# Reading a nanobody interface with RimP

The target is RimP from Cytophagales, a bacterial ribosome maturation factor. The site spans a helix near its N-terminus, the strand that follows, and neighbouring loops and helical surface.

Target sequence: MALEEIIIQGYAQAALPEPDLFIVSVKVSDTPVRPKITILADGDQGISIDQCAKISRRVAKQIEEAYGEEISYVLEVSSPGVDFPLTSPRQYAKNVGRFVKITLAEGVEKVGEIREVLEDGILFAEEVKQKHKKALLEPVHVAFSDIVKAQIVISFK

Starting nanobody (VHH) sequence: QVQLQESGGGLVQAGGSLRLSCKASGITFNFEYTTWYRQAPGKERELVALISSENKTFTVDSVKGRFTISRDNVQNTVYLEMNNLKPEDTAVYYCNAYSILTLRLYWGQGTQVTVSS

Predicted structure:
């Protein structure tokens, strides 16, 4: 019996110690011998190491009750790091003035500065290189629905 | 504004059935997971069932075979069908949903289910 992501999602949500916490993502590797389970959790006010540890213990208990204590797996519970892709207007708002690499439809990638966050997208000033100079293009509206992925990049001017 | 509203609760005799609804307003249903919890008086809130955007479901053992979760994307509603109700199912039932767009968890206000013996 494989450890399915829907089952782990259920265990993780049941394991949350406070109502303002939530599960950001669950991944289970596709190797059946010793699957790696990665749970990212967060909260409206953040999540502490102690809260992550409590989730981990509760999820582990549920796995072992359902699959037996001899089951082999790796379980990691943590908060999203700074390199976790931006997936919400709130994350974009935290990063106004910083540079981001956005991936659009068809795999088009652009690097530029987040100038403003709007209800449905961002004002984005693309960075281009011209003869060893960096220049910012005029800001354009990029809808959140057009962004497949966004990651903060380190850039110094 | 995103809001969730539960409905369908009430008083029912043991062995009876109810269907709860969790309707989203202010946004189309784009939640990765929608979940039903319940909280009985003096007890902690506990998970009951959840459904993914791909219609995969999870139901806790205590209600497995009696409760079924389902989704209707046209009506922006998630349902909890509760059959063969028992007095121990008496609780306030809450739905919540997680939005990948806002990274926020939204809760409904709750609907009371009372199962008399």
């Amino acid at each position: 019996m494989a450890l399915e992501e829907i089952i782990i999602q259920g265990y993780a949500q049941a394991a949350l110690p406070e109502p303002d916490l939530f599960i950001v993502s669950v991944k289970v590797s596709d190797t059946p011998v010793r699957p790696k389970i990665t749970i990212l959790a967060d909260g409206d006010q953040g999540i502490s190491i102690d809260q992550c540890a409590k989730i981990s213990r509760r999820v582990a208990k549920q796995i072992e009750e359902a699959y037996g204590e001899e089951i082999s797996y790796v379980l990691e519970v943590s908060s999203p790091g700074v390199d976790f892709p931006l997936t919400s207007p709130r994350q974009y708002a935290k990063n106004v003035g910083r540079f981001v690499k956005i991936t659009l439809a068809e795999g088009v990638e652009k690097v530029g500065e987040i100038r403003e966050v709007l209800e449905d997208g961002i004002l984005f000033a693309e960075e281009v290189k011209q003869k060893h100079k960096k220049a910012l293009l005029e800001p354009v509206h990029v809808a959140f629905s057009d962004i497949v992925k966004a990651q903060i990049v380190i850039s110094f001017k | 504004q995103v809001q969730l509203q539960e409905s369908g609760g009430g008083l029912v005799q043991a062995g009876g059935s109810l269907r709860l609804s969790c309707k989203a307003s202010g946004i189309t249903f784009n939640f990765e997971y929608t979940t039903w919890y319940r909280q009985a008086p003096g007890k902690e809130r506990e998970l009951v069932a959840l459904i993914s955007s791909e219609n995969k479901t999870f139901t806790v053992d205590s209600v497995k075979g009696r409760f079924t979760i389902s989704r209707d994307n046209v009506q922006n509603t998630v349902y909890l069908e509760m059959n063969n109700l028992k007095p121990e199912d008496t609780a306030v039932y809450y739905c919540n949903a997680y939005s990948i767009l806002t990274l926020r968890l939204y809760w409904g206000q709750g609907t009371q289910v009372t199962v008399s013996s």

All structures and outcomes here are computed predictions, and none has been confirmed by experiment. Residues are numbered sequentially along each chain, without an antibody numbering scheme.

At the start, binder Y33 and T35 (CDR1), L47 (framework), and L50, K56 and F58 (CDR2) face the target helix between I6 and A14. In CDR3, Y98 and L105 meet the target strand around F22, while L103 touches target S88. Each variant is built on and compared with the reference, meaning the best design so far.

## 1. F58V

What happens when F58 in the binder's CDR2 becomes valine?

F58V is predicted to bind far worse. The phenylalanine lies against I7, G10 and Y11 of the target helix, where glycine's lack of a side chain plausibly leaves room for a flat ring. Valine may be too short to fill that space, although the variant cannot be placed reliably on the target. The starting design remains the reference.

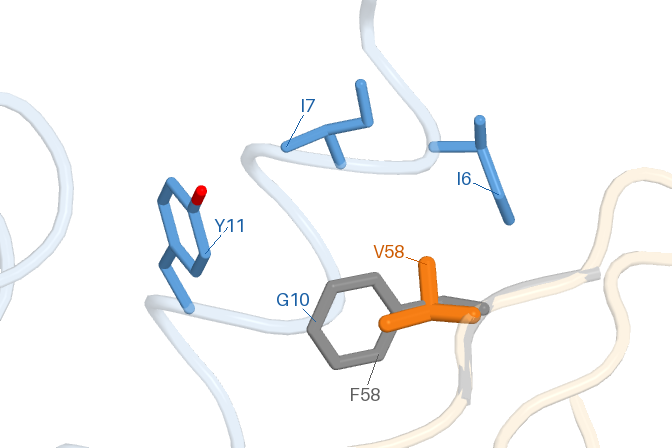
F58V is laid onto the earlier pose near target I6, I7, G10 and Y11, with the old side chain gray, the new one orange and target residues blue. Dashes in these pictures mark polar contacts in a single prediction; the text goes by what most predictions agree on, which may be fewer bonds.

## 2. R104I/L105K

How does the binder fare with isoleucine at 104 and lysine at 105 in CDR3?

R104I/L105K comes out far behind in the prediction. Position 104 has no consistent target contact before or after, while 105 trades a hydrophobic contact with target F22 for a hydrogen bond to the backbone of target P19. The binder shifts, gaining CDR3 contacts with target P89, R90 and E119 but losing some with I6 and Q13. The looser hold on the helix may be the cost, but neither mutation can be singled out.

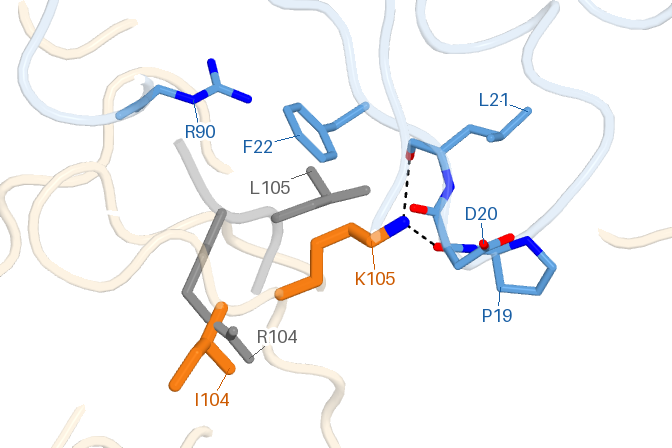
R104I/L105K is shown with target P19, D20, L21, F22 and R90.

## 3. F58I/L103H

What follows from pairing isoleucine at CDR2 position 58 with histidine at CDR3 position 103?

F58I/L103H is predicted to bind much worse, with no dependable placement. It replaces both the ring against the target helix and the leucine touching target S88. Losing the ring could be enough, judging from F58V, but the histidine's share is unknown.

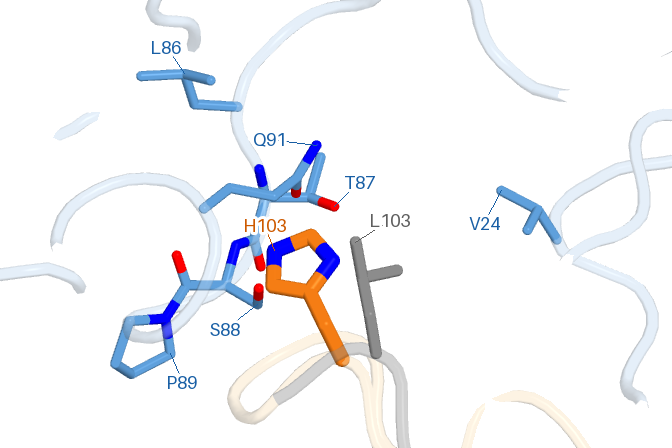
L103H is laid onto the earlier pose among target V24, L86, T87, S88, P89 and Q91.

## 4. Y33H

Can histidine stand in for the binder's Y33 in CDR1?

Y33H comes out far behind in the prediction. Tyrosine rests against target I6 and Q9, and with histidine the binder's position becomes uncertain. The smaller, more polar ring probably covers this part of the helix less well.

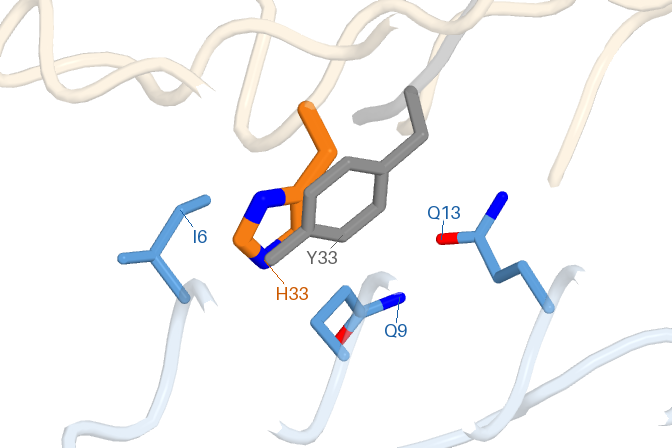
Y33H appears beside target I6, Q9 and Q13.

## 5. L101F

What does phenylalanine do at position 101 of CDR3?

L101F is predicted to bind worse. Leucine has no lasting target contact here, whereas phenylalanine reaches target E119. Meanwhile, binder Y33 loses target I6. A nonpolar ring beside an acidic side chain may be poor compensation for that hydrophobic contact.

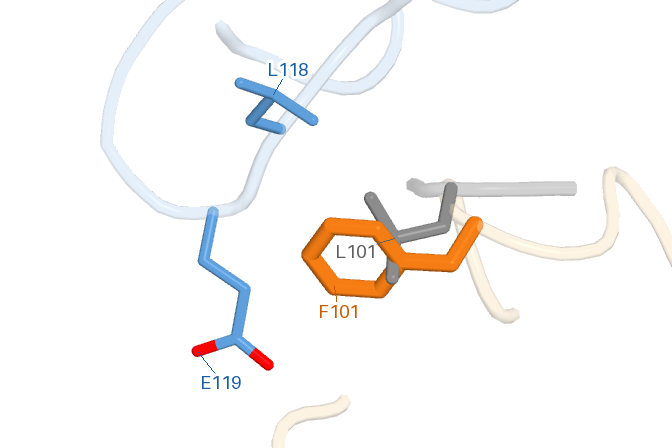
L101F is shown near target L118 and E119, with the old binder laid onto the new pose.

## 6. Y33N

How does asparagine compare with tyrosine at binder position 33?

With Y33N, the design is predicted to bind far worse and has no clear placement. Asparagine can form hydrogen bonds, but it lacks the broad face that tyrosine offers target I6 and Q9. Together with Y33H, this suggests that size and reach matter here.

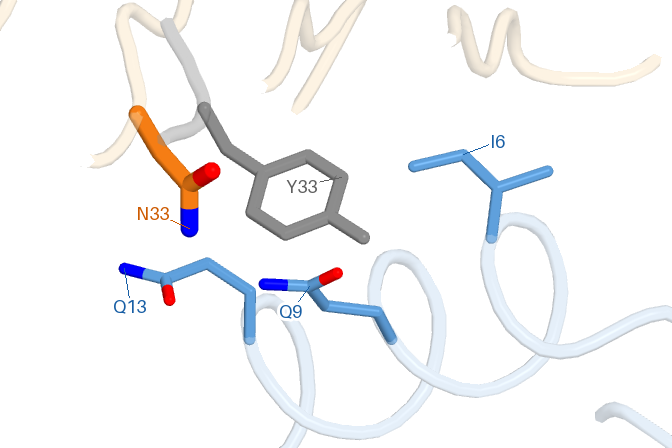
Y33N is drawn with target I6, Q9 and Q13.

## 7. L105S

What if L105 in CDR3 becomes serine?

L105S comes out ahead in the prediction and becomes the reference. Serine touches target F22, as leucine does, and the binder settles into a shifted position. A smaller side chain may let CDR3 sit more comfortably against the strand, though the contacts alone do not explain the gain.

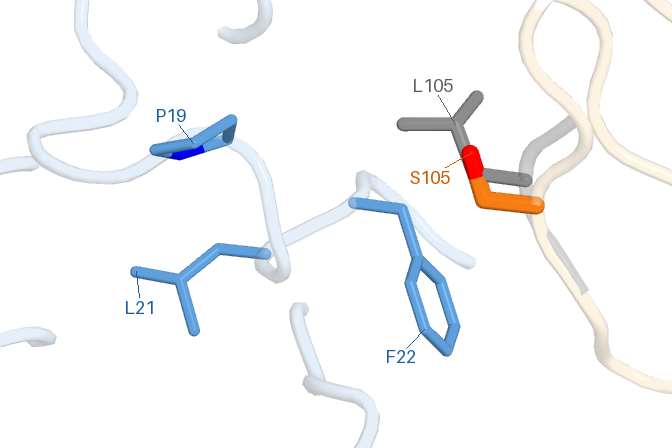
L105S is shown beside target P19, L21 and F22.

## 8. L50M/K56R

How do two conservative mutations in CDR2, L50M and K56R, affect the design?

The pair is predicted to bind far worse, and its new contacts are uncertain. In the reference, binder L50 touches target I6 and Q9, and K56 also lies against I6. Methionine keeps the hydrophobic character and arginine keeps the charge, so shape may be the problem at either position or both.

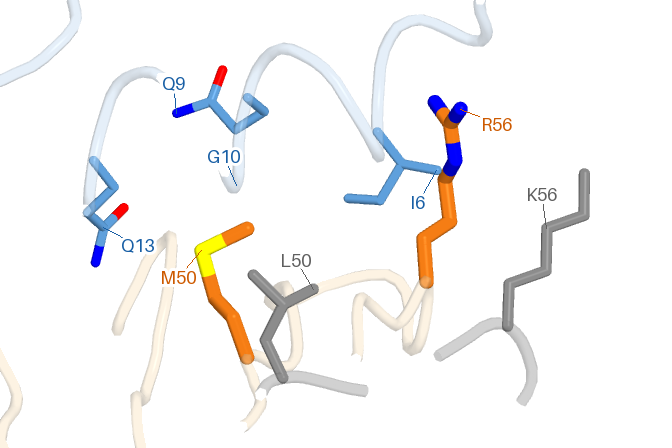
L50M/K56R appears with target I6, Q9, G10 and Q13.

## 9. L103Y

What changes when tyrosine replaces L103 in CDR3?

L103Y is predicted to bind better and joins L105S in the reference. The leucine, by now touching target F84, gives way to a ring that meets target F22, V24, D42, R90, Q91 and K94. Tyrosine also hydrogen-bonds to D42 and has a backbone hydrogen bond with R90.

The binder shifts again, bringing its I100 against target F84 and its R104 against the similarly charged target R90. Tyrosine seems suited to this mixed surface, with a ring for the nonpolar residues and a hydroxyl for the aspartate.

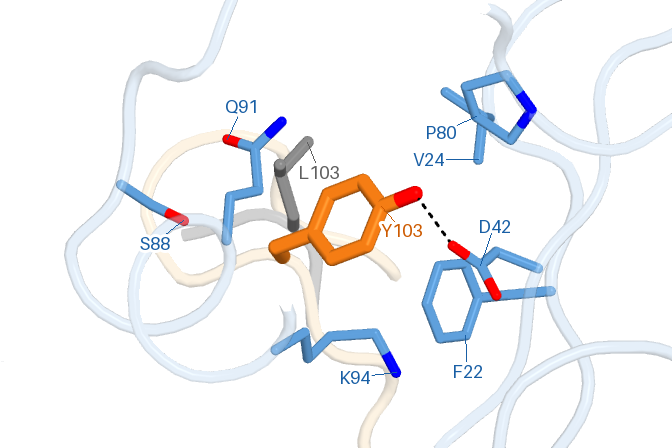
L103Y is shown among target F22, V24, D42, P80, S88, Q91 and K94.

## 10. R104E

What does reversing the charge at CDR3 position 104 do?

R104E comes out far behind in the prediction. Binder R104 lies against target R90, so glutamate might be expected to turn repulsion into attraction. Instead, E104 finds no stable partner and the binder moves. Its Y37 loses a hydrogen bond to the backbone of target Q13, while its R45 and I100 lose target P19 and F84, respectively. Arginine may support the loop's arrangement in a way that outweighs the repulsion.

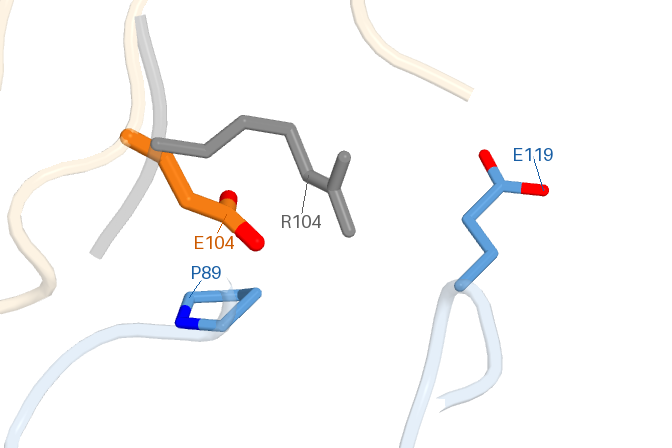
R104E is shown near target P89 and E119, with the old binder laid onto the new pose.

## 11. F58T/Y98A

How does the design respond to threonine at 58 in CDR2 and alanine at 98 in CDR3?

F58T/Y98A is predicted to bind much worse, and no trustworthy arrangement emerges. The variant removes one ring from target I7, G10 and Y11 and another from target F22 and V24. Both patches probably lose hydrophobic cover, but the two effects cannot be separated.

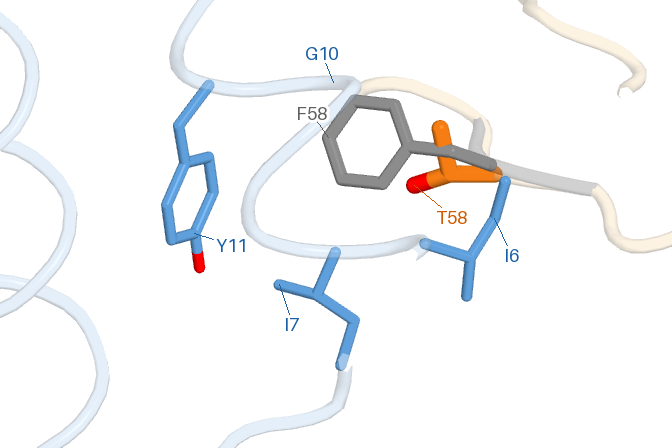
F58T is laid onto the earlier pose beside target I6, I7, G10 and Y11.

## 12. Y33F/R104L

What happens with phenylalanine at 33 in CDR1 and leucine at 104 in CDR3?

In the prediction, Y33F/R104L comes out far behind, with its placement unresolved. In the reference, binder Y33 touches target Q9, Q13 and I23 and hydrogen-bonds to the I23 backbone. Phenylalanine lacks the hydroxyl for such a bond, and R104L removes the arginine lying against target R90. Either loss could matter.

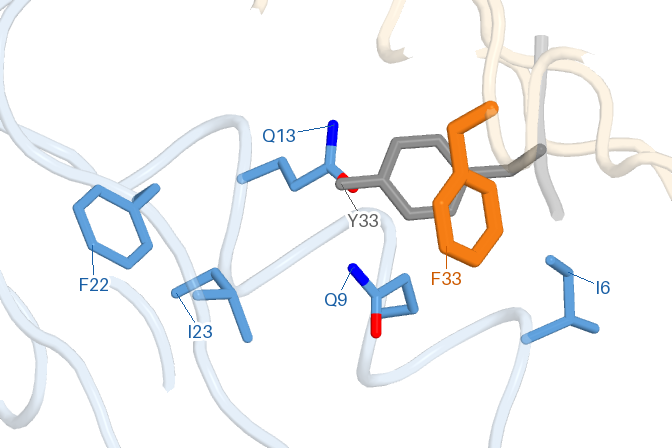
Y33F is drawn with target I6, Q9, Q13, F22 and I23.

## 13. F58H

Can a histidine ring take the place of the binder's F58?

F58H is predicted to bind far worse and cannot be positioned with confidence. Histidine is flat, but smaller and more polar than phenylalanine. Taken with F58V, this suggests that the patch at target I7, G10 and Y11 needs both bulk and hydrophobicity.

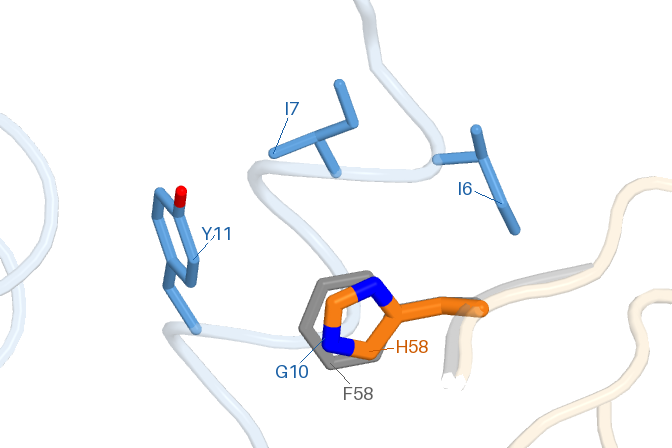
F58H is laid onto the earlier pose near target I6, I7, G10 and Y11.

## 14. T102Y

What does tyrosine do at position 102 of CDR3?

T102Y comes out about level in the prediction, so the reference keeps threonine. Both side chains only graze target S88 and R90. Elsewhere, binder Y98, I100 and Y103 lose contact with target V24, F84 and K94, respectively, at no clear cost. Position 102 seems to lie at the rim, where a larger side chain finds little to hold.

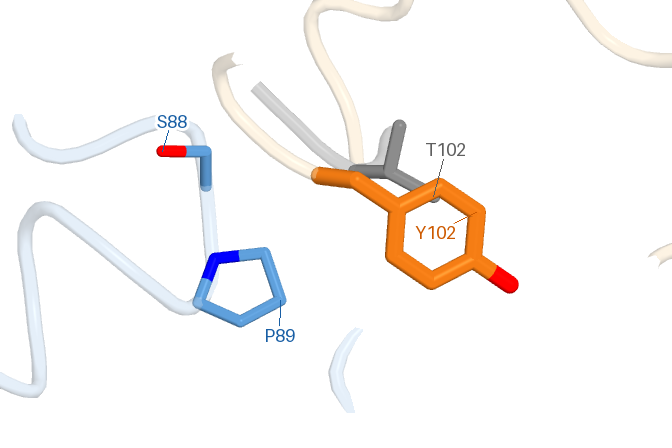
T102Y appears beside target S88 and P89.

## 15. Y98F/S105N

How does CDR3 fare with phenylalanine at 98 and asparagine at 105?

Y98F/S105N is predicted to bind better, and both mutations enter the reference. Position 98 still meets target F22 and V24, and 105 still meets F22. Binder Y33 regains target I6, while binder R45, Y103 and R104 lose their contacts with target P19, K94 and R90, respectively. Phenylalanine may suit the nonpolar strand, or asparagine may fit better beside it, but neither mutation is tested alone.

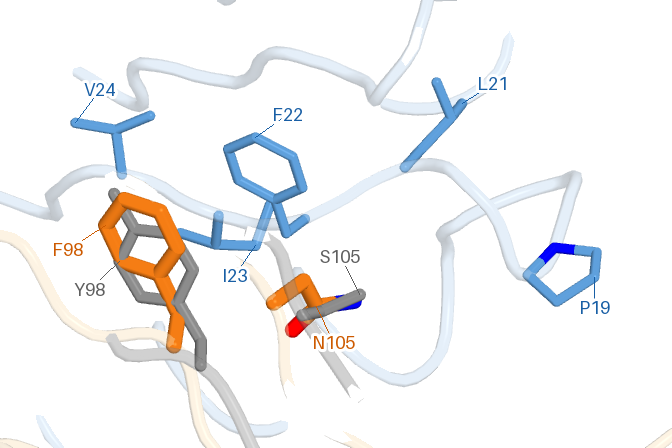
Y98F/S105N is shown with target P19, L21, F22, I23 and V24.

## 16. F98D

What if the binder's F98 becomes aspartate?

F98D comes out far behind in the prediction. Aspartate forms a salt bridge with target R90 but gives up target F22 and V24. The binder shifts, its Y33 leaves target I6, and its Y37 loses its hydrogen bonds to target Q13. The charge pair apparently cannot make up for the lost ring and the disturbed helix contacts.

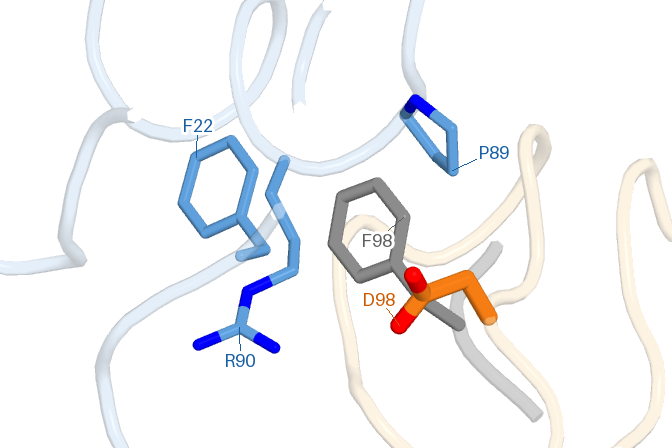
F98D is shown near target F22, P89 and R90, with the old binder laid onto the new pose.

## The resulting design

The best design is variant 15, which carries Y98F/L103Y/L105N relative to the start. It is predicted to bind far better than the starting nanobody, and its interface is modelled with confidence.

Final sequence: QVQLQESGGGLVQAGGSLRLSCKASGITFNFEYTTWYRQAPGKERELVALISSENKTFTVDSVKGRFTISRDNVQNTVYLEMNNLKPEDTAVYYCNAFSILTYRNYWGQGTQVTVSS

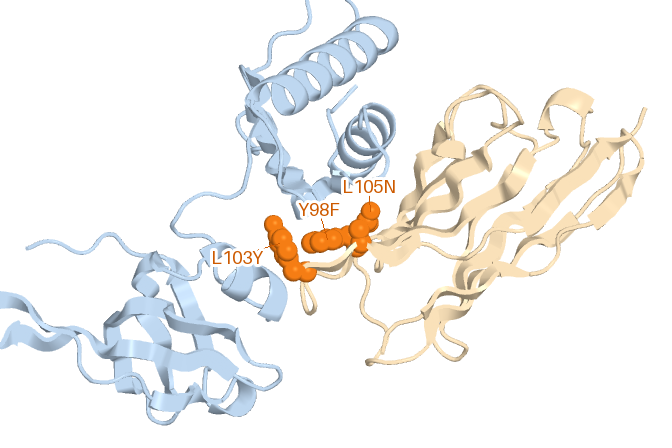
The whole final complex shows the target in pale blue and the binder in pale orange, with side chains that differ from the start as orange spheres.

## What this target wants from a binder

Along the target helix, the predictions favor keeping the original residues: a large hydrophobic ring at binder 58, over target I7, G10 and Y11, and tyrosine at 33, against target I6 and Q9. Binder T35 and Y37 supply hydrogen bonds to target Q13, with L47 alongside. Binder L50 and K56 also seem worth keeping, though they are tested only together.

In CDR3, the predictions favor an aromatic ring at 98 over target F22 and V24, and a tyrosine at 103 that shares this patch while hydrogen-bonding to target D42. Position 105 does well with a small, neutral, polar side chain, and I100 adds contact with target F84 and T87.

They argue against smaller or more polar residues at binder 33 and 58, negative charge at 98 or 104, and phenylalanine at 101. A new contact is unlikely to improve predicted binding if it loosens the hold on the target helix.